# Fitting a minibinder to a patch of oil and charge

An exposed hydrophobic patch bordered by charged side chains poses a chemical problem: a binder has to cover the greasy part while compensating the polar groups it pulls out of water. Here that surface belongs to a gamma-glutamylcyclotransferase family protein from a Leptospiraceae bacterium. All structures and outcomes below are computed, not measured.

Target: MQRVFVYGTLKRGFRLHHNMREARFLGTGFVDGFAMYRVEWYPAIIETQDQPGRIFGEVFEVNDDTLAILDEVEDRGILYERFTRQVQMLSGLEGTVEALLYVYLDSIEGQERIHTGRFDSPD

Starting binder: MKKIDVVLYMENKDGEIDEYEYQINETPLTDDELIAFFKEYAGDPEVFPGLPSNIDEYVNIRLERR

In silico complex, binder last:
Amino acid sequence: MQRVFVYGTLKRGFRLHHNMREARFLGTGFVDGFAMYRVEWYPAIIETQDQPGRIFGEVFEVNDDTLAILDEVEDRGILYERFTRQVQMLSGLEGTVEALLYVYLDSIEGQERIHTGRFDSPD
Amino acid sequence: MKKIDVVLYMENKDGEIDEYEYQINETPLTDDELIAFFKEYAGDPEVFPGLPSNIDEYVNIRLERR
């Protein structure tokens, strides 16, 4: 079992959440040190020390089969790569937890920054 | 690891103030960030039981941390 922090279309009520049907919701939280951008219909985050932001999202417990599905959905190694980071929990779990999250590998040049760090349009 | 109590004071267009109280983890979020968090999860019984989903219809929202 692994923890995954999702901040975009994998969140509850969003377009790709059906890939999380076997995952257990553990709560909500945020990570610092990233900037969020809108890429077409989905968000992308990059790690940055230049005007870093706060990214809000949801933490789930996933098994190996679900994690493999998520790696495929996120085109791991091409469009995104996953890393372990500290998530500061707001609800559900207490304190700070380690979780996997997907970081964008492609260019964000010319993309609109989402300064709130919240992807809240489930379209 | 510390929990805090947050009381929301939500004013409707008739001037009435509704109060909601929740326990959350202690957090470095600003009041604006925390209000945005409440708005994002309003109507979600797993995160904020009883917080109405129509929170955006309120004309003024402030909070107190206790």
């Amino acid at each position: 079992m692994q923890r995954v922090f999702v901040y975009g279309t994998l969140k509850r009520g969003f377009r790709l959440h059906h890939n999380m049907r076997e995952a257990r919701f553990l709560g909500t939280g945020f990570v610092d040190g990233f900037a969020m951008y809108r890429v077409e219909w989905y968000p992308a985050i990059i790690e940055t020390q230049d005007q870093p932001g706060r990214i809000f999202g949801e933490v789930f417990e996933v098994n190996d089969d679900t994690l493999a599905i998520l790696d495929e959905v996120e085109d791991r190694g091409i469009l995104y790569e996953r890393f372990t980071r500290q998530v500061q929990m707001l609800s559900g779990l207490e304190g700070t937890v380690e979780a996997l999250l997907y970081v964008y590998l492609d260019s964000i040049e010319g993309q609109e920054r989402i300064h709130t760090g919240r992807f809240d349009s489930p379209d | 690891m510390k929990k805090i109590d947050v009381v929301l004071y939500m004013e409707n267009k008739d001037g009435e103030i509704d109060e909601y109280e929740y326990q959350i983890n202690e957090t470095p979020l600003t009041d604006d960030e925390l209000i945005a968090f409440f708005k994002e999860y309003a109507g979600d019984p797993e995160v904020f039981p009883g917080l109405p989903s129509n929170i955006d219809e309120y004309v003024n929202i402030r909070l107190e941390r206790r």

The 66-residue binder meets the target with two strands, its first helix and nearby loops. Each round mutates the parent, the best design so far.

## Round 1: K3R, P28D, E33Q

What happens when the charges are rearranged?

Prediction: The trio is predicted to boost binding and becomes the parent. In strand 1, R3 keeps lysine's salt bridge to target E94 and adds a hydrogen bond to the backbone of target G92. Loop residue 28 trades packing against target F30 for a salt bridge to target R54, which helix residue 33 releases. No single mutation can take the credit.

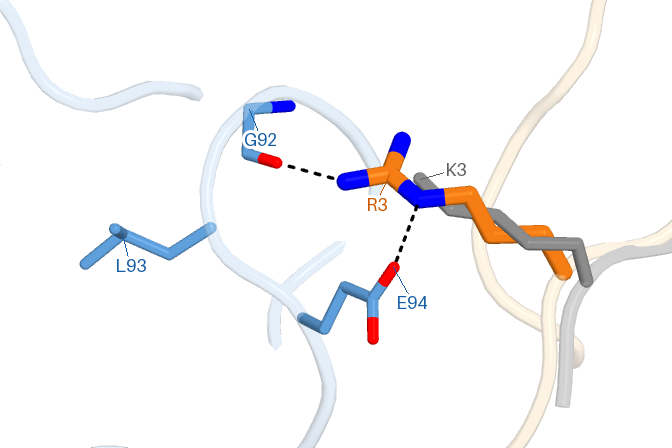
K3R beside target G92, L93 and E94, with the old side chain gray, the new one orange and target residues blue. In every panel, a dashed line is a polar contact in that particular model; the text goes by what most predictions agree on, which may be fewer bonds.

## Round 2: R3H, L29I, D44N

How do two neutralized charges and a leucine isomer fare?

Prediction: Modelled binding diminishes, so the parent stays. H3 hydrogen-bonds to target E94 but loses the salt bridge, as loop residue N44 does with target R12. I29 retains target L90 while dropping F30, R54 and F56. Any of these losses could contribute.

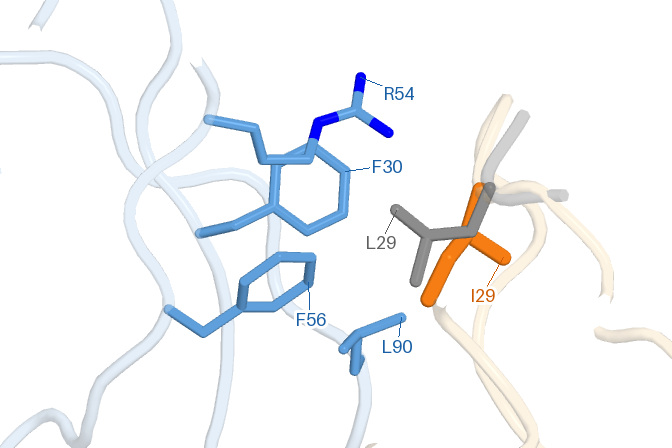
L29I among target F30, R54, F56 and L90.

## Round 3: Q33E

Does restoring this helix glutamate matter?

Prediction: Binding is expected to stay about level, and Q33 remains. E33 regains its salt bridge to target R54, perhaps redundantly, since binder D28 already pairs with that arginine.

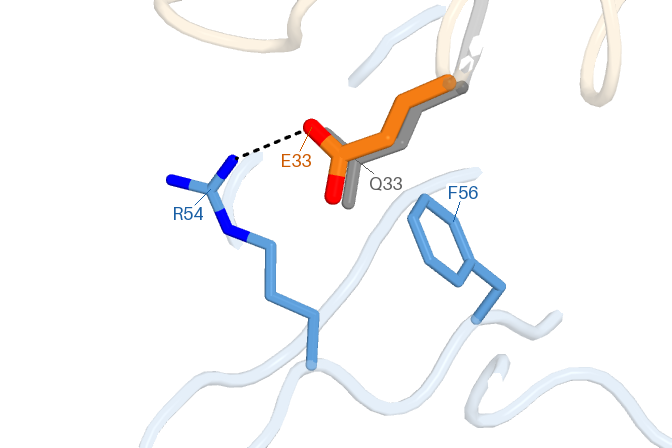
Q33E near target R54 and F56.

## Round 4: I24V, D28G, E40Y

What comes of replacing two acids and shortening an isoleucine?

Prediction: The set is predicted to diminish binding sharply and is dropped. G28 loses the salt bridge to target R54. On the helix, Y40 replaces bridges to target K11 and R118 with a hydrogen bond to K11, and rests against R118 and D120. In strand 2, residue 24 only grazes target L90 either way.

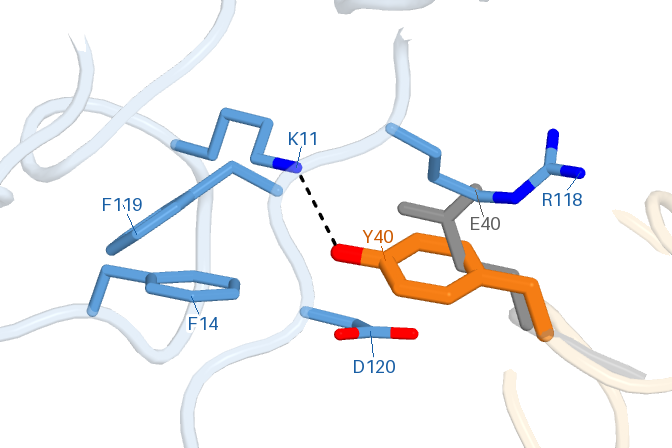
E40Y with target K11, F14, R118, F119 and D120.

## Round 5: F37L

Does this helix position need an aromatic ring?

Prediction: Computed binding hardly moves, leaving the parent in place. Leucine keeps the contact with target L90 and loses target T28, which binder V47 picks up, possibly in compensation.

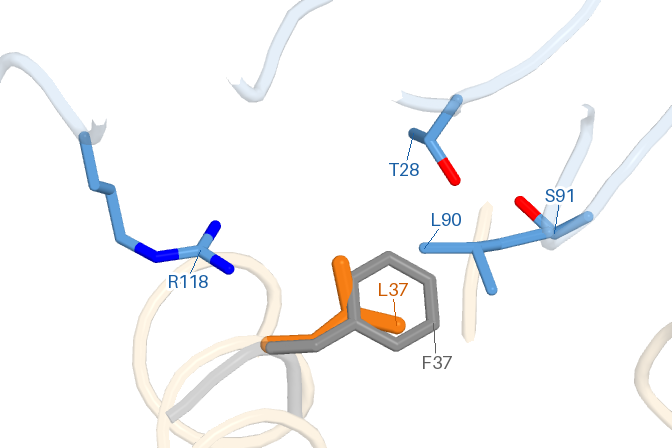
F37L beside target T28, L90, S91 and R118.

## Round 6: L29N

What if a hydrophobic loop residue turns polar?

Prediction: Asparagine is predicted to boost binding and is carried forward. Leucine lay against target F30, R54, F56 and L90. N29 keeps R54 and F56 and adds a hydrogen bond to R54, while binder T27 shifts from target L90 to F30. An amide plausibly suits a spot beside arginine better than plain hydrocarbon does.

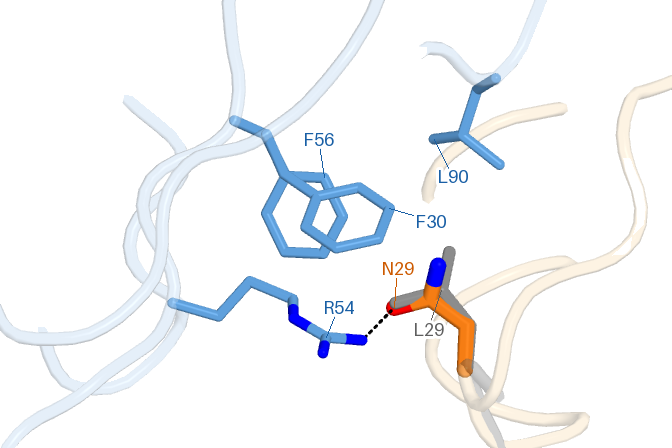
L29N among target F30, R54, F56 and L90.

## Round 7: D28L, N29D, E46S

How do the loops respond to moving one acid and removing another?

Prediction: Expected binding diminishes greatly, and the parent stands. The mutations replace both partners of target R54, plus E46, which pairs with target R12 and touches F25. The variant cannot be placed reliably, so its contacts are unknown.

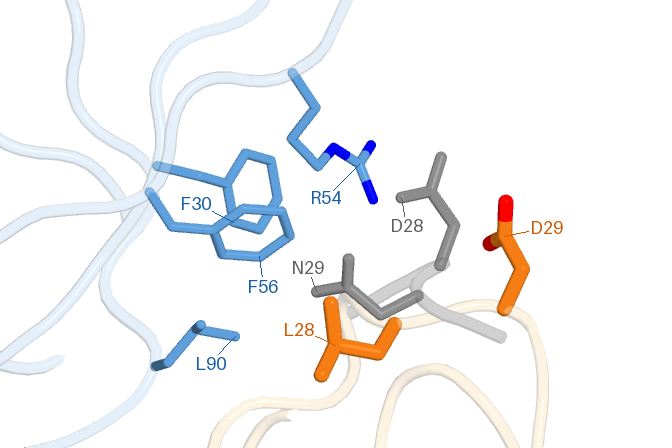
D28L and N29D with target F30, R54, F56 and L90.

## Round 8: Y41K

Can lysine stand in for this helix tyrosine?

Prediction: Y41K is predicted to diminish binding severely and is discarded. Tyrosine lies against target T28 and E58 and hydrogen-bonds to E58. Lysine could in principle pair with that acid, but no dependable complex emerges, suggesting that charge cannot replace the ring and hydroxyl.

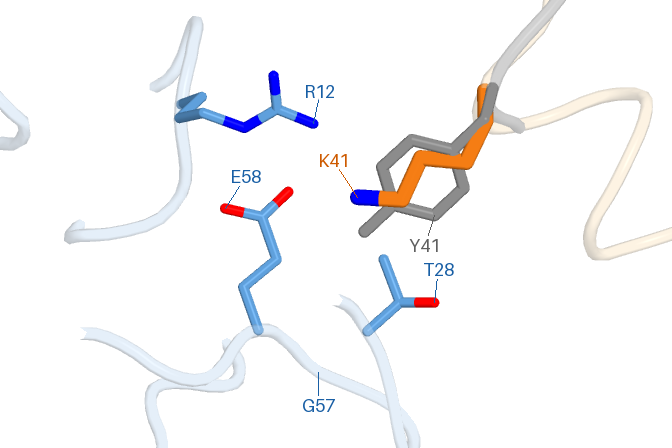
Y41K laid onto the parent's pose, near target R12, T28, G57 and E58.

## Round 9: F37A

What does cutting phenylalanine back to a methyl group do?

Prediction: It boosts predicted binding, giving a new parent. A37 gives up packing against target T28 and only brushes L90, but binder I24 and T27 now settle against target L90, and binder N29 reaches target F30. Alanine may make room for its neighbours in a way that the larger leucine does not.

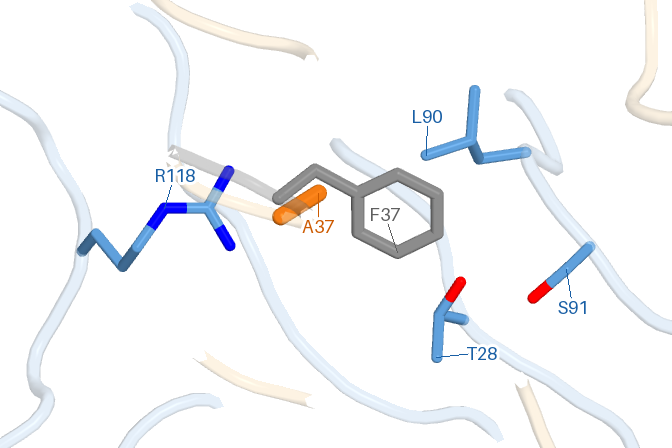
F37A beside target T28, L90, S91 and R118.

## Round 10: D44F

How does a ring compare with this loop acid?

Prediction: Modelled binding is greatly diminished, so D44 stays. Its salt bridge to target R12 gives way to a glancing contact. Aromatic rings can stack on arginine, but this position appears to need the charge pair.

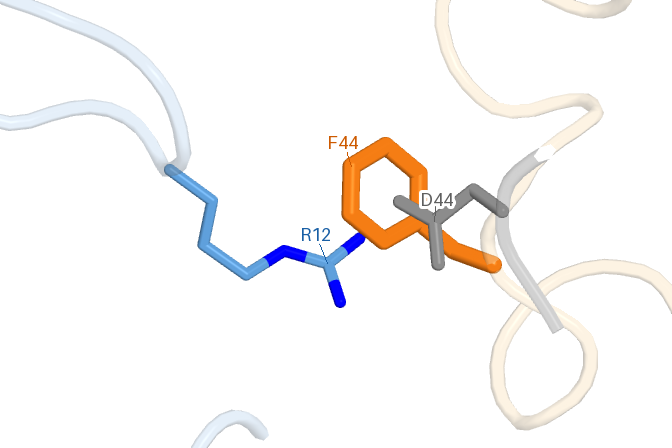
D44F next to target R12.

## Round 11: R3S, N25Q, A36D

What follows from changing both strands and the helix?

Prediction: Together these are predicted to diminish binding steeply, and none is kept. In the parent, R3 holds target E94, A36 touches target R118, and N25 in strand 2 hydrogen-bonds to the target backbone at M89, L90 and L93. The variant's placement is too uncertain to assign blame.

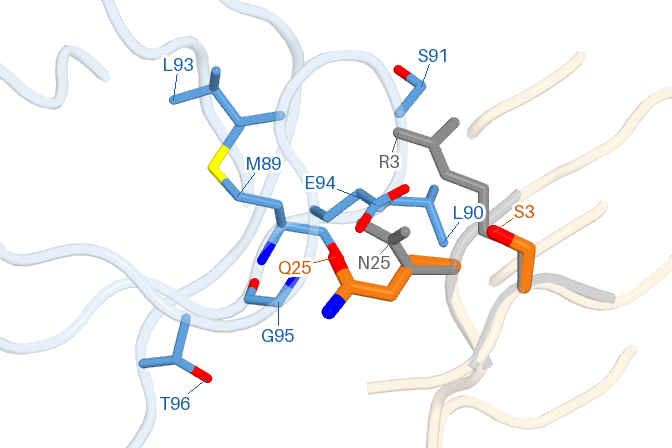
N25Q and R3S laid onto the parent's pose, with target M89, L90, L93 and E94.

## Round 12: M1G, R3F, N25M

Do hydrophobic strand residues and a terminal glycine suit the site?

Prediction: Computed binding falls far below that of the parent, which is retained. No trustworthy arrangement results. Phenylalanine and methionine cannot reproduce the polar side-chain bonds of R3 and N25, a possible cause, and glycine lacks the bulk of M1, which touches target G95.

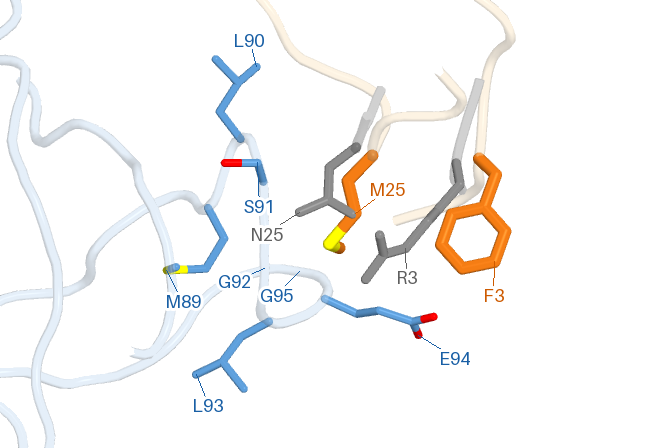
N25M and R3F laid onto the parent's pose, along target M89 through G95.

## Round 13: R3Q

Is a neutral hydrogen-bond donor equivalent to arginine here?

Prediction: Glutamine alone is expected to diminish binding drastically, so R3 stays. The binder no longer has a well-defined position. Glutamine cannot form the salt bridge to target E94 that lysine and arginine make, which points to a need for positive charge.

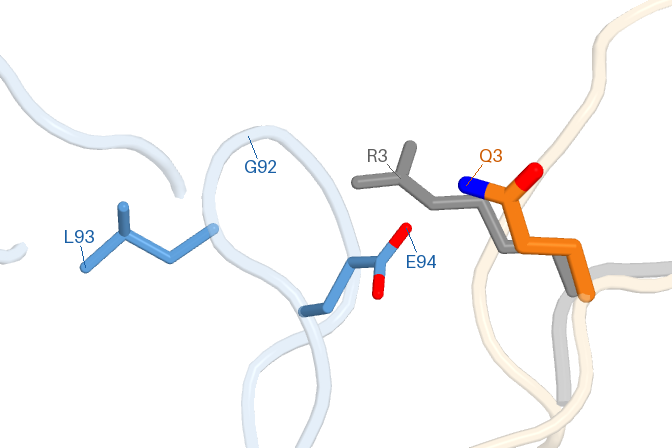
R3Q laid onto the parent's pose, beside target G92, L93 and E94.

## Round 14: M1Y, E40W, Y41L

What happens when aromatic rings are redistributed?

Prediction: Predicted binding diminishes heavily, and the parent carries on. E40's charge, paired with target K11 and R118, goes along with Y41's hydroxyl, bonded to target E58, while residue 1 changes beside target G95. Without a reliable complex, contacts cannot separate these effects.

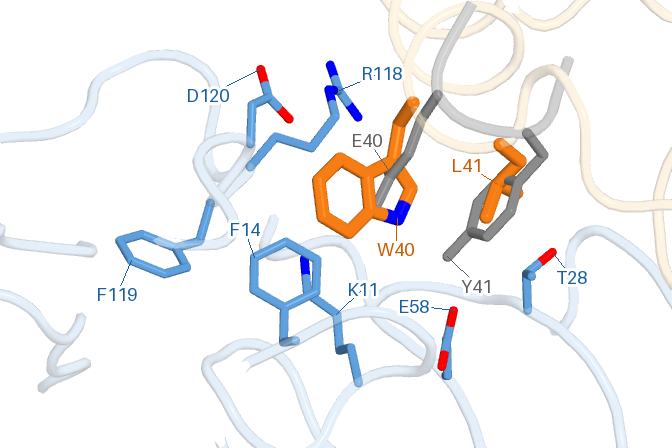
E40W and Y41L with target K11, T28, E58 and R118.

## Round 15: E40F

What does an aromatic at position 40 do by itself?

Prediction: Binding is predicted to hold roughly steady, and E40 is kept. F40 loses the salt bridges to target K11 and R118, and binder Q33 and A36 also release R118. In exchange, the ring nestles against target F14, R118 and D120 and removes a like charge near target E58. This tolerance hints that the accompanying mutations matter in rounds 4 and 14, though those use different rings.

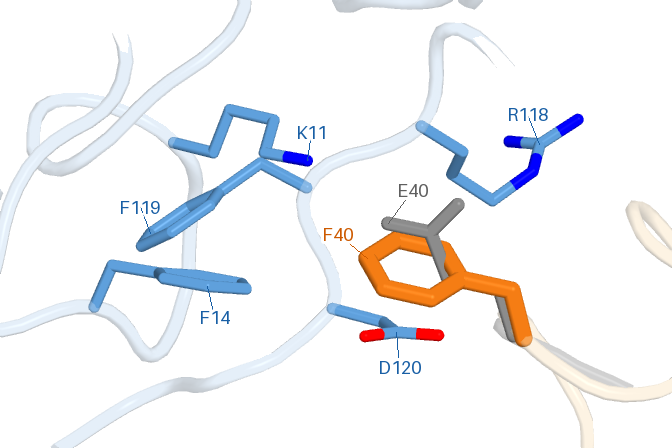
E40F among target K11, F14, R118, F119 and D120.

## Round 16: N25H, A36E, V47W

How does the interface take three larger side chains?

Prediction: They are predicted to diminish binding greatly and are set aside. In the parent, N25 bonds to the target backbone, A36 meets target R118, and loop residue V47 covers target F25 and T28. Crowding is conceivable, but there is no credible structure to confirm it.

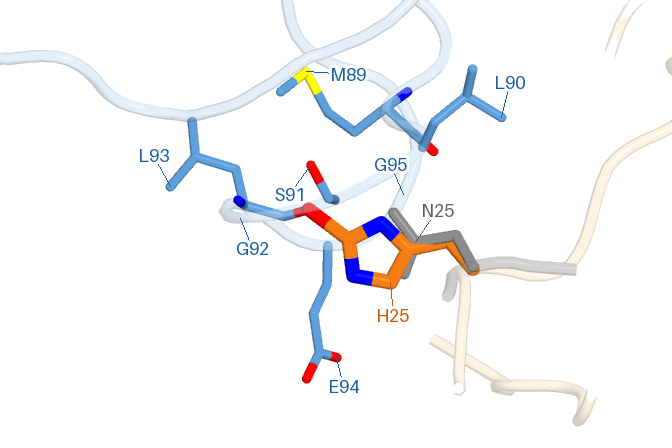
N25H along target M89 through G95.

## The resulting design

The best design comes from round 9 and carries K3R, P28D, L29N, E33Q and F37A. Its interface is confidently modelled, and its predicted binding is far better than the start's.

Final binder: MKRIDVVLYMENKDGEIDEYEYQINETDNTDDQLIAAFKEYAGDPEVFPGLPSNIDEYVNIRLERR

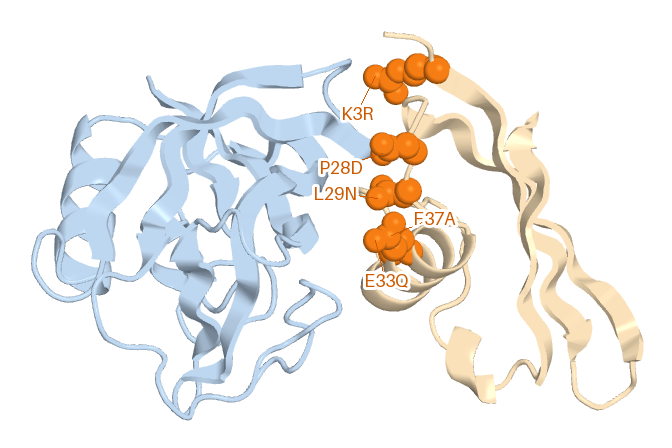
The final complex, with the target pale blue, the binder pale orange and side chains that differ from the start as orange spheres.

## What this target wants

The predictions favor three binder features most clearly: a positive residue at 3 for target E94, tyrosine at 41 for target T28 and E58, and an acid at 44 for target R12. They also favor asparagine at 29 beside target R54, and a small residue at 37 while neighbours gather around target L90.

Binder D28, N25 and E46 look worth keeping, for target R54, the backbone around L90, and R12 respectively, although they change only in combinations. Position 33 accepts glutamine or glutamate, and position 40 glutamate or phenylalanine. The predictions argue against neutralizing positions 3 or 44, putting lysine at 41, or assuming that more hydrophobic bulk makes a better fit.